# A nanobody against the C-terminal surface of an archaeal adenylate kinase

The nanobody covered the C-terminal helix of an archaeal adenylate kinase, the neighbouring strands and loops, and the end of a helix near the N-terminus. This surface was rich in glutamates, with nonpolar side chains between them.

Target sequence: MIIVMGLPGAGKSTVLEGLSADIKQLNYGTMMFEIAKEKFGIGDRDNMRKLPVENQKEVQEAVAEKLSREDEKVVLDTHCSVKTSKGYLPGLPFGLLERLSVEGVVLITANPEEIFARRVGDPSRERDEETAESIREHDLMNKAFLASYAAHRGCPAKIIYNSQGKAEEASAELQAILE

Starting nanobody: EVQLVESGGGVVQPGGSLRLSCAASGFTISEYSIYWYRQAAGIERELIASINSRGIALYVDSVKGRFTISRDNSENTMYLQMNSLRAEDTGLYYCARVEPRTKDSSRNPFVRDYYWGQGTLVTVSS

Computed backbone of the complex, before any changes:
């Protein structure tokens, strides 16, 4: 599988929409939520962190087992890192990463000023960052985490730039990787 | 054996039009993504357009609005219609299909092997 990551406003969803339908797309956060809902009856993603540690580990194990059965032509869509009040947390646990058939890790990004402009024009987007400088910091941290995932797994890493008006080129590049 | 054969290249004046063909054998062309590459003298091959198995075509900015991909499934052939040709469009034009992945985990997925045709030469002379 190829793991695809990116900041809100980098256009990851638009790039993924350009892929052919024979490429299976899975979202890690959605899988975590759907299993937690099925096993423990939680109603929203915020309640997942309120589960007992044993229950959180059970959900993580079930997702890892499902993902370990996946083969080629799979995209795992996830966060590269999560900005919190206590710093940046990895979006991809190493224990999970070790269990997956990871062929490569991809960060979809753009110029931080372009990402900022896209966020200001889209009030439905995530509100973690309010300045181009804070977006630049998060993008730098994502590149550092990307390198750590690649080094830990022993797979190559790639950065795909989704510059303004270039989503079709980014999609074609990712499509060729996955064929 | 998978083969791709380009044809339809030639000499054309600036502003002219040309239609390239990519004839496929050993596979059904509509079941795969097919890529058009261009190579100018002394430069690496560059992606210019693609069409996936769903018929979604993608074009790089330098050709967008001027070039159009189409397919004739009954002839197992893809076409590249090139309009408003410029001197910068001069080069060797290839169609390509990505080779199947092997199960060799040592292969880099970001470097893909292709089935290539021999190319067809397009010359836009002023």
């Amino acid at each position: 599988m190829i793991i695809v990551m990116g900041l809100p406003g980098a256009g990851k969803s638009t790039v993924l929409e350009g892929l052919s339908a024979d490429i299976k797309q899975l979202n890690y956060g959605t899988m975590m939520f759907e299993i937690a809902k099925e096993k423990f009856g939680i109603g929203d993603r915020d309640n997942m962190r309120k589960l007992p540690v044993e229950n959180q580990k059970e959900v993580q194990e079930a997702v890892a087992e499902k993902l370990s059965r996946e083969d080629e032509k799979v995209v795992l869509d996830t966060h590269c890192s999560v900005k919190t009040s206590k710093g940046y947390l990895p979006g991809l646990p190493f224990g999970l990463l070790e269990r997956l058939s990871v062929e490569g890790v991809v960060l979809i990004t753009a110029n931080p000023e372009e990402i900022f402009a896209r966020r200001v024009g889209d009030p439905s987007r995530e509100r973690d960052e309010e300045t181009a400088e804070s977006i630049r910091e998060h993008d730098l941290m994502n590149k550092a985490f990307l390198a750590s995932y690649a080094a830990h797994r022993g797979c190559p890493a790639k950065i795909i730039y989704n510059s303004q008006g270039k989503a079709e080129e980014a999609s074609a590049e990712l499509q060729a990787i996955l064929e | 054996e998978v083969q791709l054969v380009e044809s339809g290249g030639g000499v054309v004046q600036p502003g002219g039009s040309l239609r390239l063909s990519c004839a496929a054998s050993g596979f059904t062309i509509s079941e795969y993504s097919i890529y058009w590459y261009r190579q100018a003298a002394g430069i690496e091959r560059e992606l210019i357009a693609s069409i996936n198995s769903r018929g979604i075509a993608l074009y790089v900015d330098s050709v967008k609005g001027r070039f159009t991909i189409s397919r004739d499934n009954s002839e197992n052939t893809m076409y590249l219609q090139m309009n408003s040709l410029r001197a910068e469009d001069t080069g060797l034009y290839y169609c390509a299909r990505v080779e199947p992945r092997t199960k060799d985990s040592s292969r880099n997925p970001f470097v893909r092997d292709y089935y290539w045709g021999q190319g067809t030469l397009v010359t836009v002379s002023s």

All structures and outcomes here were computed rather than measured, and remain plausible but untested predictions. Nanobody numbering is sequential and follows no antibody scheme.

## Trial 1: Ala57Ile

The nanobody's Ala57, in CDR2, had no steady contact with the target. Carrying Ala57Ile, the binder was predicted to attach about as firmly, so the starting design was retained. Isoleucine found no steady partner either, which probably explained the result, although framework Asp61 gained a contact with the target's Gly165.

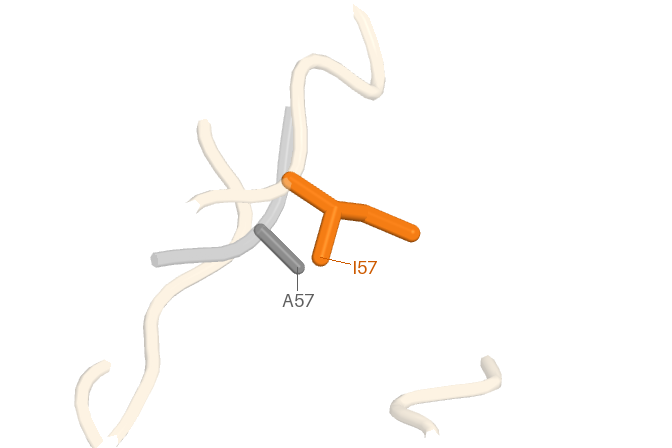
Ala57Ile, with the old side chain gray and the new one orange; target residues, blue in close-ups, were too distant to draw. Each close-up shows one of several predicted models, with close polar atoms joined by dashes; only those that persist from model to model count as bonds in the text.

## Trial 2: Arg101His

Arg101 in CDR3 lay against the target's Glu72, formed a salt bridge with Glu103 and hydrogen-bonded to the Ile177 backbone. Arg101His gave a worse predicted binder and was dropped. The variant could not be placed reliably. Histidine, shorter and mostly neutral, probably lacked the reach and charge for this acidic patch.

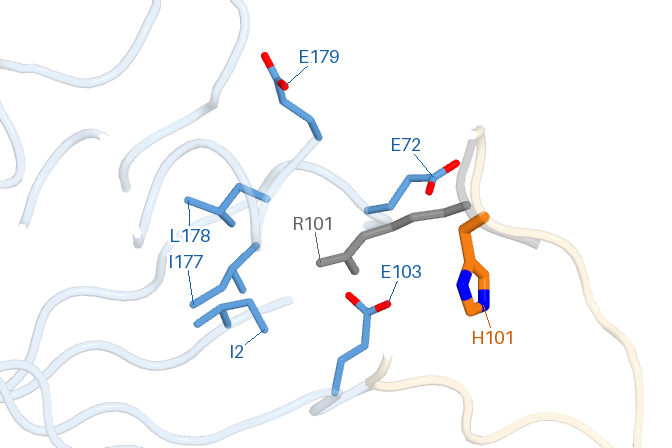
Arg101His with target residues Glu72, Glu103 and Ile177.

## Trial 3: Asn52Leu

Asn52 in CDR2 rested on the target's Ser20. When evaluated, Asn52Leu hurt predicted binding, and asparagine stayed. No dependable pose emerged; a purely nonpolar side chain may have been a poor match for this polar spot.

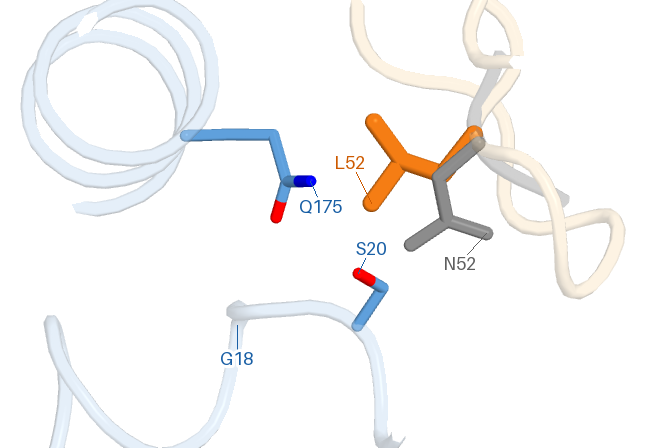
Asn52Leu with target residues Gly18, Ser20 and Gln175.

## Trial 4: Arg112Tyr

Arg112 in CDR3 hydrogen-bonded to the target's backbone at Ala176, Ile177 and Glu179. With Arg112Tyr, the binder was expected to attach less firmly, and the substitution was discarded. Its position on the target was uncertain. The C-terminal end of a helix exposes carbonyl oxygens that arginine can cap, and tyrosine's lone hydroxyl probably could not do the same job.

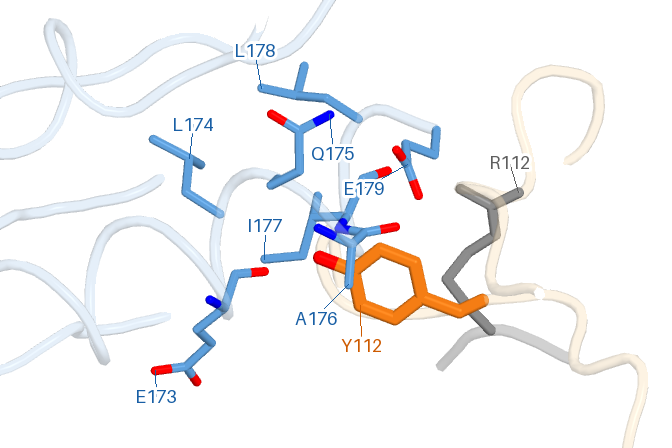
Arg112Tyr with target residues Ala176, Ile177 and Glu179.

## Trial 5: Ser33Ala

Ser33 in CDR1 hydrogen-bonded to the target's last residue, Glu179. Ser33Ala made a better predicted binder and became the best design so far.

Alanine touched the target's Gln175 and bonded to Glu179 through its own backbone. Elsewhere, the binder's Tyr35 met the target's Ala172, and its Arg54 gained contact with the target's Ser20 and a bond to the Leu19 backbone. Removing the hydroxyl may have let the nanobody settle more snugly.

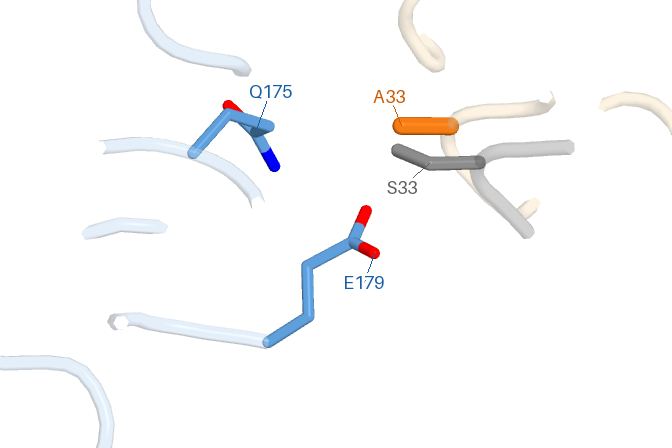
Ser33Ala with target residues Gln175 and Glu179.

## Trial 6: Arg101Phe and Arg112Met

Both CDR3 arginines bonded to the target's C-terminal backbone, and Arg101 also paired with its Glu103. Together, Arg101Phe and Arg112Met greatly hurt computed binding and were rejected. The complex had no well-defined arrangement. Losing positive charge and hydrogen-bond donors was the likely cause, though the share of each substitution could not be separated.

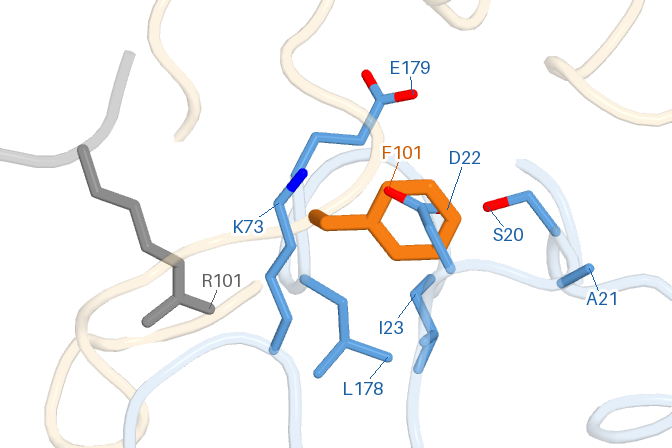
Arg101Phe with target residues Lys73, Leu178 and Glu179.

## Trial 7: Leu58Met

Leu58 in CDR2 sat on Glu168 and Ala172 of the target's C-terminal helix. Carrying Leu58Met, the binder was predicted to attach more firmly, and the substitution was kept.

Methionine preserved those contacts and also reached Glu169, perhaps because its flexible, unbranched chain lay more easily along the helix. The binder's Ile56 now touched the target's Gly18, and its Asp61 gained a salt bridge to the target's Lys166. In exchange, the binder's Tyr35 and Lys64 let go of the target's Ala172 and Glu168, respectively.

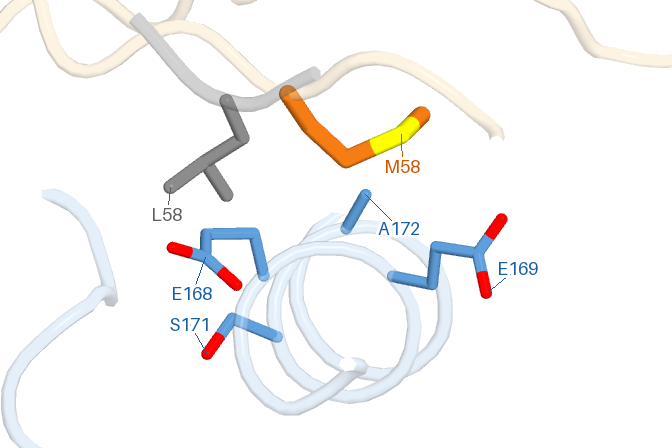
Leu58Met with target residues Glu168, Glu169 and Ala172.

## Trial 8: Ile56Asn and Ala57Ile

In CDR2, Ile56 lay against the target's Gly18, while Ala57 only grazed Glu168. Ile56Asn with Ala57Ile gave a better modelled binder, and both were carried forward.

The new residues made much the same contacts as the old, but the binder's Asn52 now met the target's Gln175 and hydrogen-bonded to it. Since Ala57Ile alone had been neutral in the starting design, Asn56 was a plausible contributor, but it was never introduced by itself, so the gain belonged to the pair.

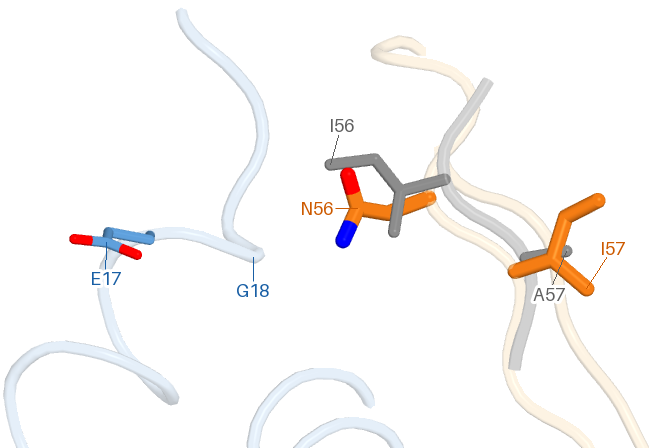
Ile56Asn and Ala57Ile with target residues Glu17 and Gly18.

## Trial 9: Arg54Tyr

Arg54 in CDR2 hydrogen-bonded to the target's backbone at Glu17 and Leu19. On evaluation, Arg54Tyr severely hurt predicted binding and was set aside. No reliable binding mode was found. This arginine also sat where a target helix ended, and tyrosine probably could not replace its bonds to the exposed carbonyls.

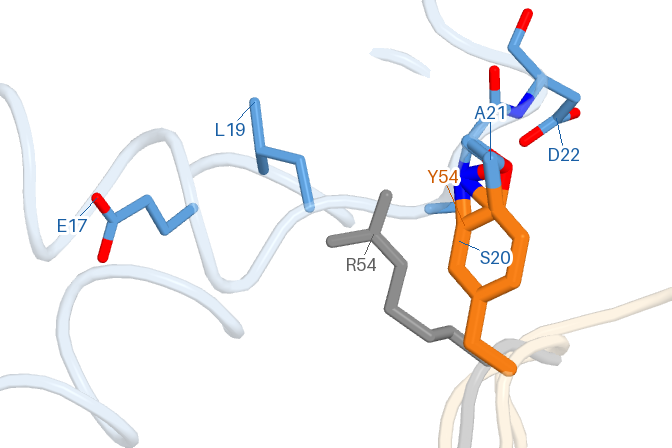
Arg54Tyr with target residues Glu17, Leu19 and Ser20.

## Trial 10: Val98Asn

Val98 in CDR3 nestled against the target's Ala176 and Glu179. With Val98Asn, the binder was expected to attach far less firmly, so valine stayed. The new contacts could not be read with confidence, but partly burying an amide without suitable partners may have been costly.

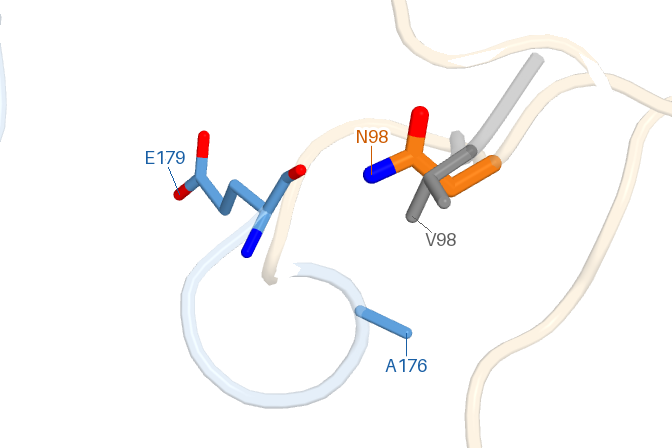
Val98Asn with target residues Ala176 and Glu179.

## Trial 11: Met58Arg

The binder's Met58 lay across the target's Glu168, Glu169 and Ala172. Met58Arg produced a far worse predicted binder and was not kept. The variant had no convincing placement. Despite the nearby glutamates, this spot seemed to favor nonpolar contact with their aliphatic stems and with Ala172 over an opposite charge.

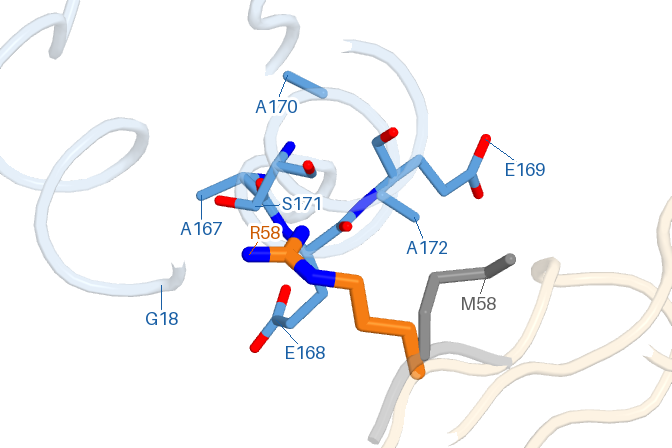
Met58Arg with target residues Glu168, Glu169 and Ala172.

## Trial 12: Ala33Asn

By now, the binder's Ala33 only brushed the target's Gln175 and Glu179. Ala33Asn greatly hurt modelled binding, and alanine was retained. The pose was too uncertain to interpret, though the earlier preference for alanine over serine suggested little tolerance for larger, polar groups.

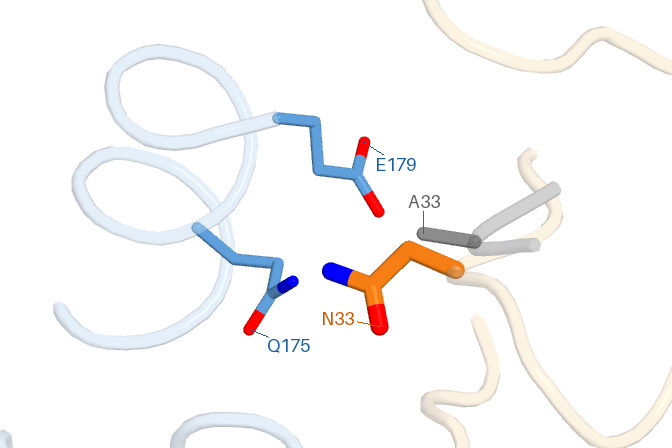
Ala33Asn with target residues Gln175 and Glu179.

## Trial 13: Met58His

The binder's Met58 still covered the target's Glu168, Glu169 and Ala172. Carrying Met58His, the nanobody was predicted to attach far less firmly, and methionine stayed.

Histidine touched the same residues and even added a hydrogen bond to the Glu169 backbone, so the local contacts did not explain the loss. However, the binder's Asn52 and Asn56 parted from the target's Gln175 and Gly18, respectively, suggesting that the rigid ring had shifted CDR2.

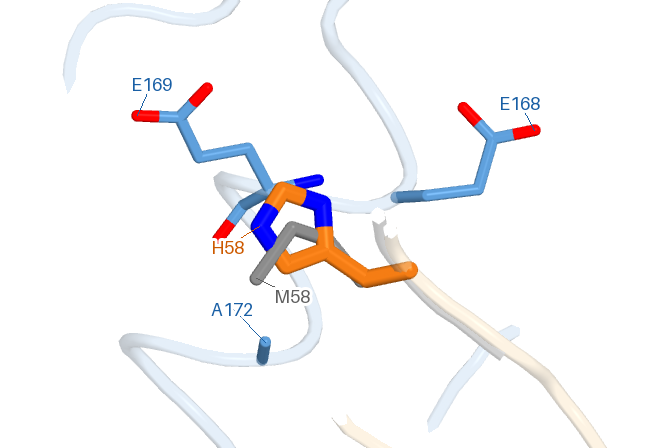
Met58His with target residues Glu168, Glu169 and Ala172.

## Trial 14: Asn56Ser

The binder's Asn56 rested on the target's Gly18. Asn56Ser brought essentially no change in predicted binding, and the best design so far kept asparagine. Serine hydrogen-bonded to the Gly18 backbone, apparently a fair exchange for the lost packing.

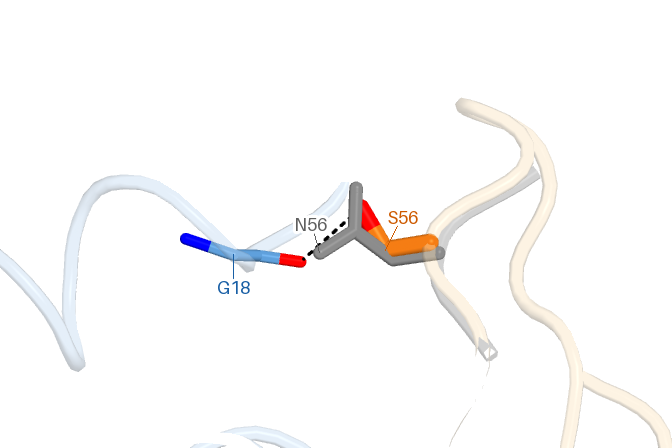
Asn56Ser with target residue Gly18.

## Trial 15: Arg112Phe

The binder's Arg112 still held the target's backbone at Ala176, Ile177 and Glu179. When evaluated, Arg112Phe sharply hurt computed binding and was discarded. No trustworthy pose resulted. As with tyrosine, an aromatic ring probably could not stand in for a charged donor at the helix end.

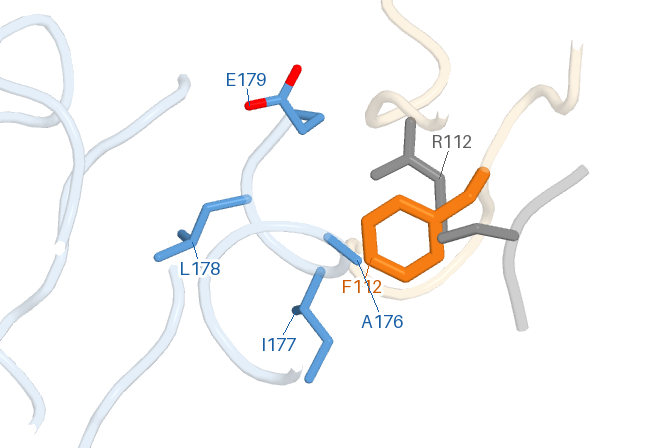
Arg112Phe with target residues Ala176, Ile177 and Glu179.

## Trial 16: Ala33Thr and Asn108Tyr

The binder's Ala33 lightly touched the target's Gln175 and Glu179, while Asn108 in CDR3 lay on the target's Pro156. With Ala33Thr and Asn108Tyr, the binder was expected to attach much less firmly, and neither was kept.

Threonine contacted Gln175 and hydrogen-bonded to Glu179, but tyrosine found no steady partner. The binder's Tyr35 lost its bond to the target's Ala176 backbone and its Asn52 lost Gln175, although its Arg54 gained contact with Ala21. Crowding at position 33, the lost Pro156 contact, or both could have been responsible.

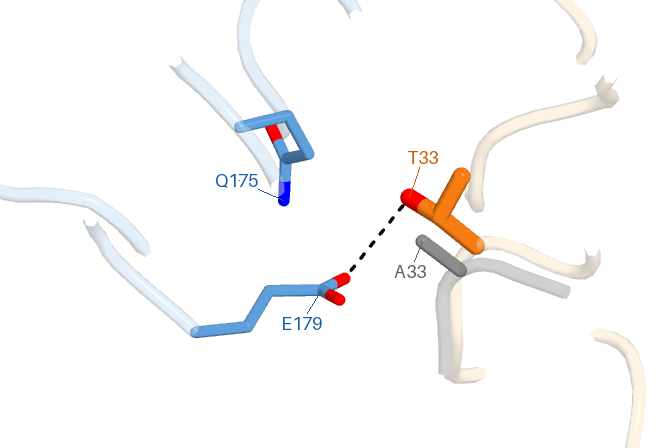
Ala33Thr with target residues Gln175 and Glu179.

## Trial 17: Arg107Lys and Pro109Ala

In CDR3, Arg107 formed a salt bridge with the target's Glu103, and Pro109 fitted against the target's Ile2, Glu103 and Pro156. Arg107Lys with Pro109Ala gave a far worse predicted binder and was rejected. The nanobody could not be positioned with confidence. Charge was conserved, so arginine's geometry or proline's packing and rigidity may have mattered, but neither was tested alone.

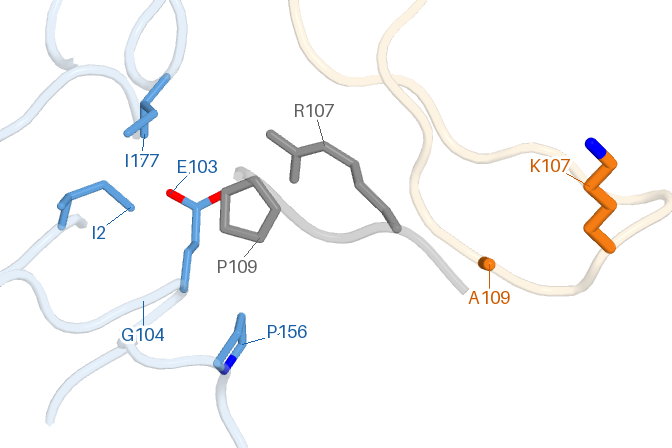
Arg107Lys and Pro109Ala with target residues Ile2, Glu103 and Pro156.

## The best design

The overall best came from trial 8 and carried Ser33Ala, Ile56Asn, Ala57Ile and Leu58Met. It was predicted to bind far better than the starting nanobody, with moderate confidence in the modelled interface.

Final nanobody: EVQLVESGGGVVQPGGSLRLSCAASGFTISEYAIYWYRQAAGIERELIASINSRGNIMYVDSVKGRFTISRDNSENTMYLQMNSLRAEDTGLYYCARVEPRTKDSSRNPFVRDYYWGQGTLVTVSS

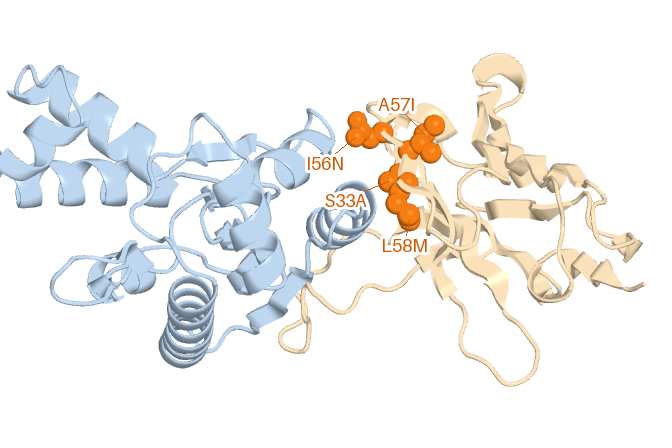
The final complex, with the target pale blue, the binder pale orange and the side chains that differ from the start as orange spheres.

## What this target wants from a binder

The predictions favored arginine at binder positions 54, 101 and 112, bonding to exposed backbone where target helices ended, with Arg101 also pairing with the target's Glu103. They favored nonpolar side chains along the C-terminal helix: a small alanine at 33, a flexible methionine at 58 and valine at 98. Near the target's Gly18, they favored small polar residues, with asparagine at 52 and either asparagine or serine at 56.

The binder's Arg107, Asn108, Pro109 and Phe110 covered the adjoining strands and loops. Phe110 made broad contact but was never varied, and the others were changed only in pairs, so their individual importance remained uncertain.

The predictions argued against replacing the backbone-binding arginines with rings, enlarging position 33, or putting polar side chains at 58 or 98, even where nearby glutamates seemed to invite a charge or another hydrogen bond.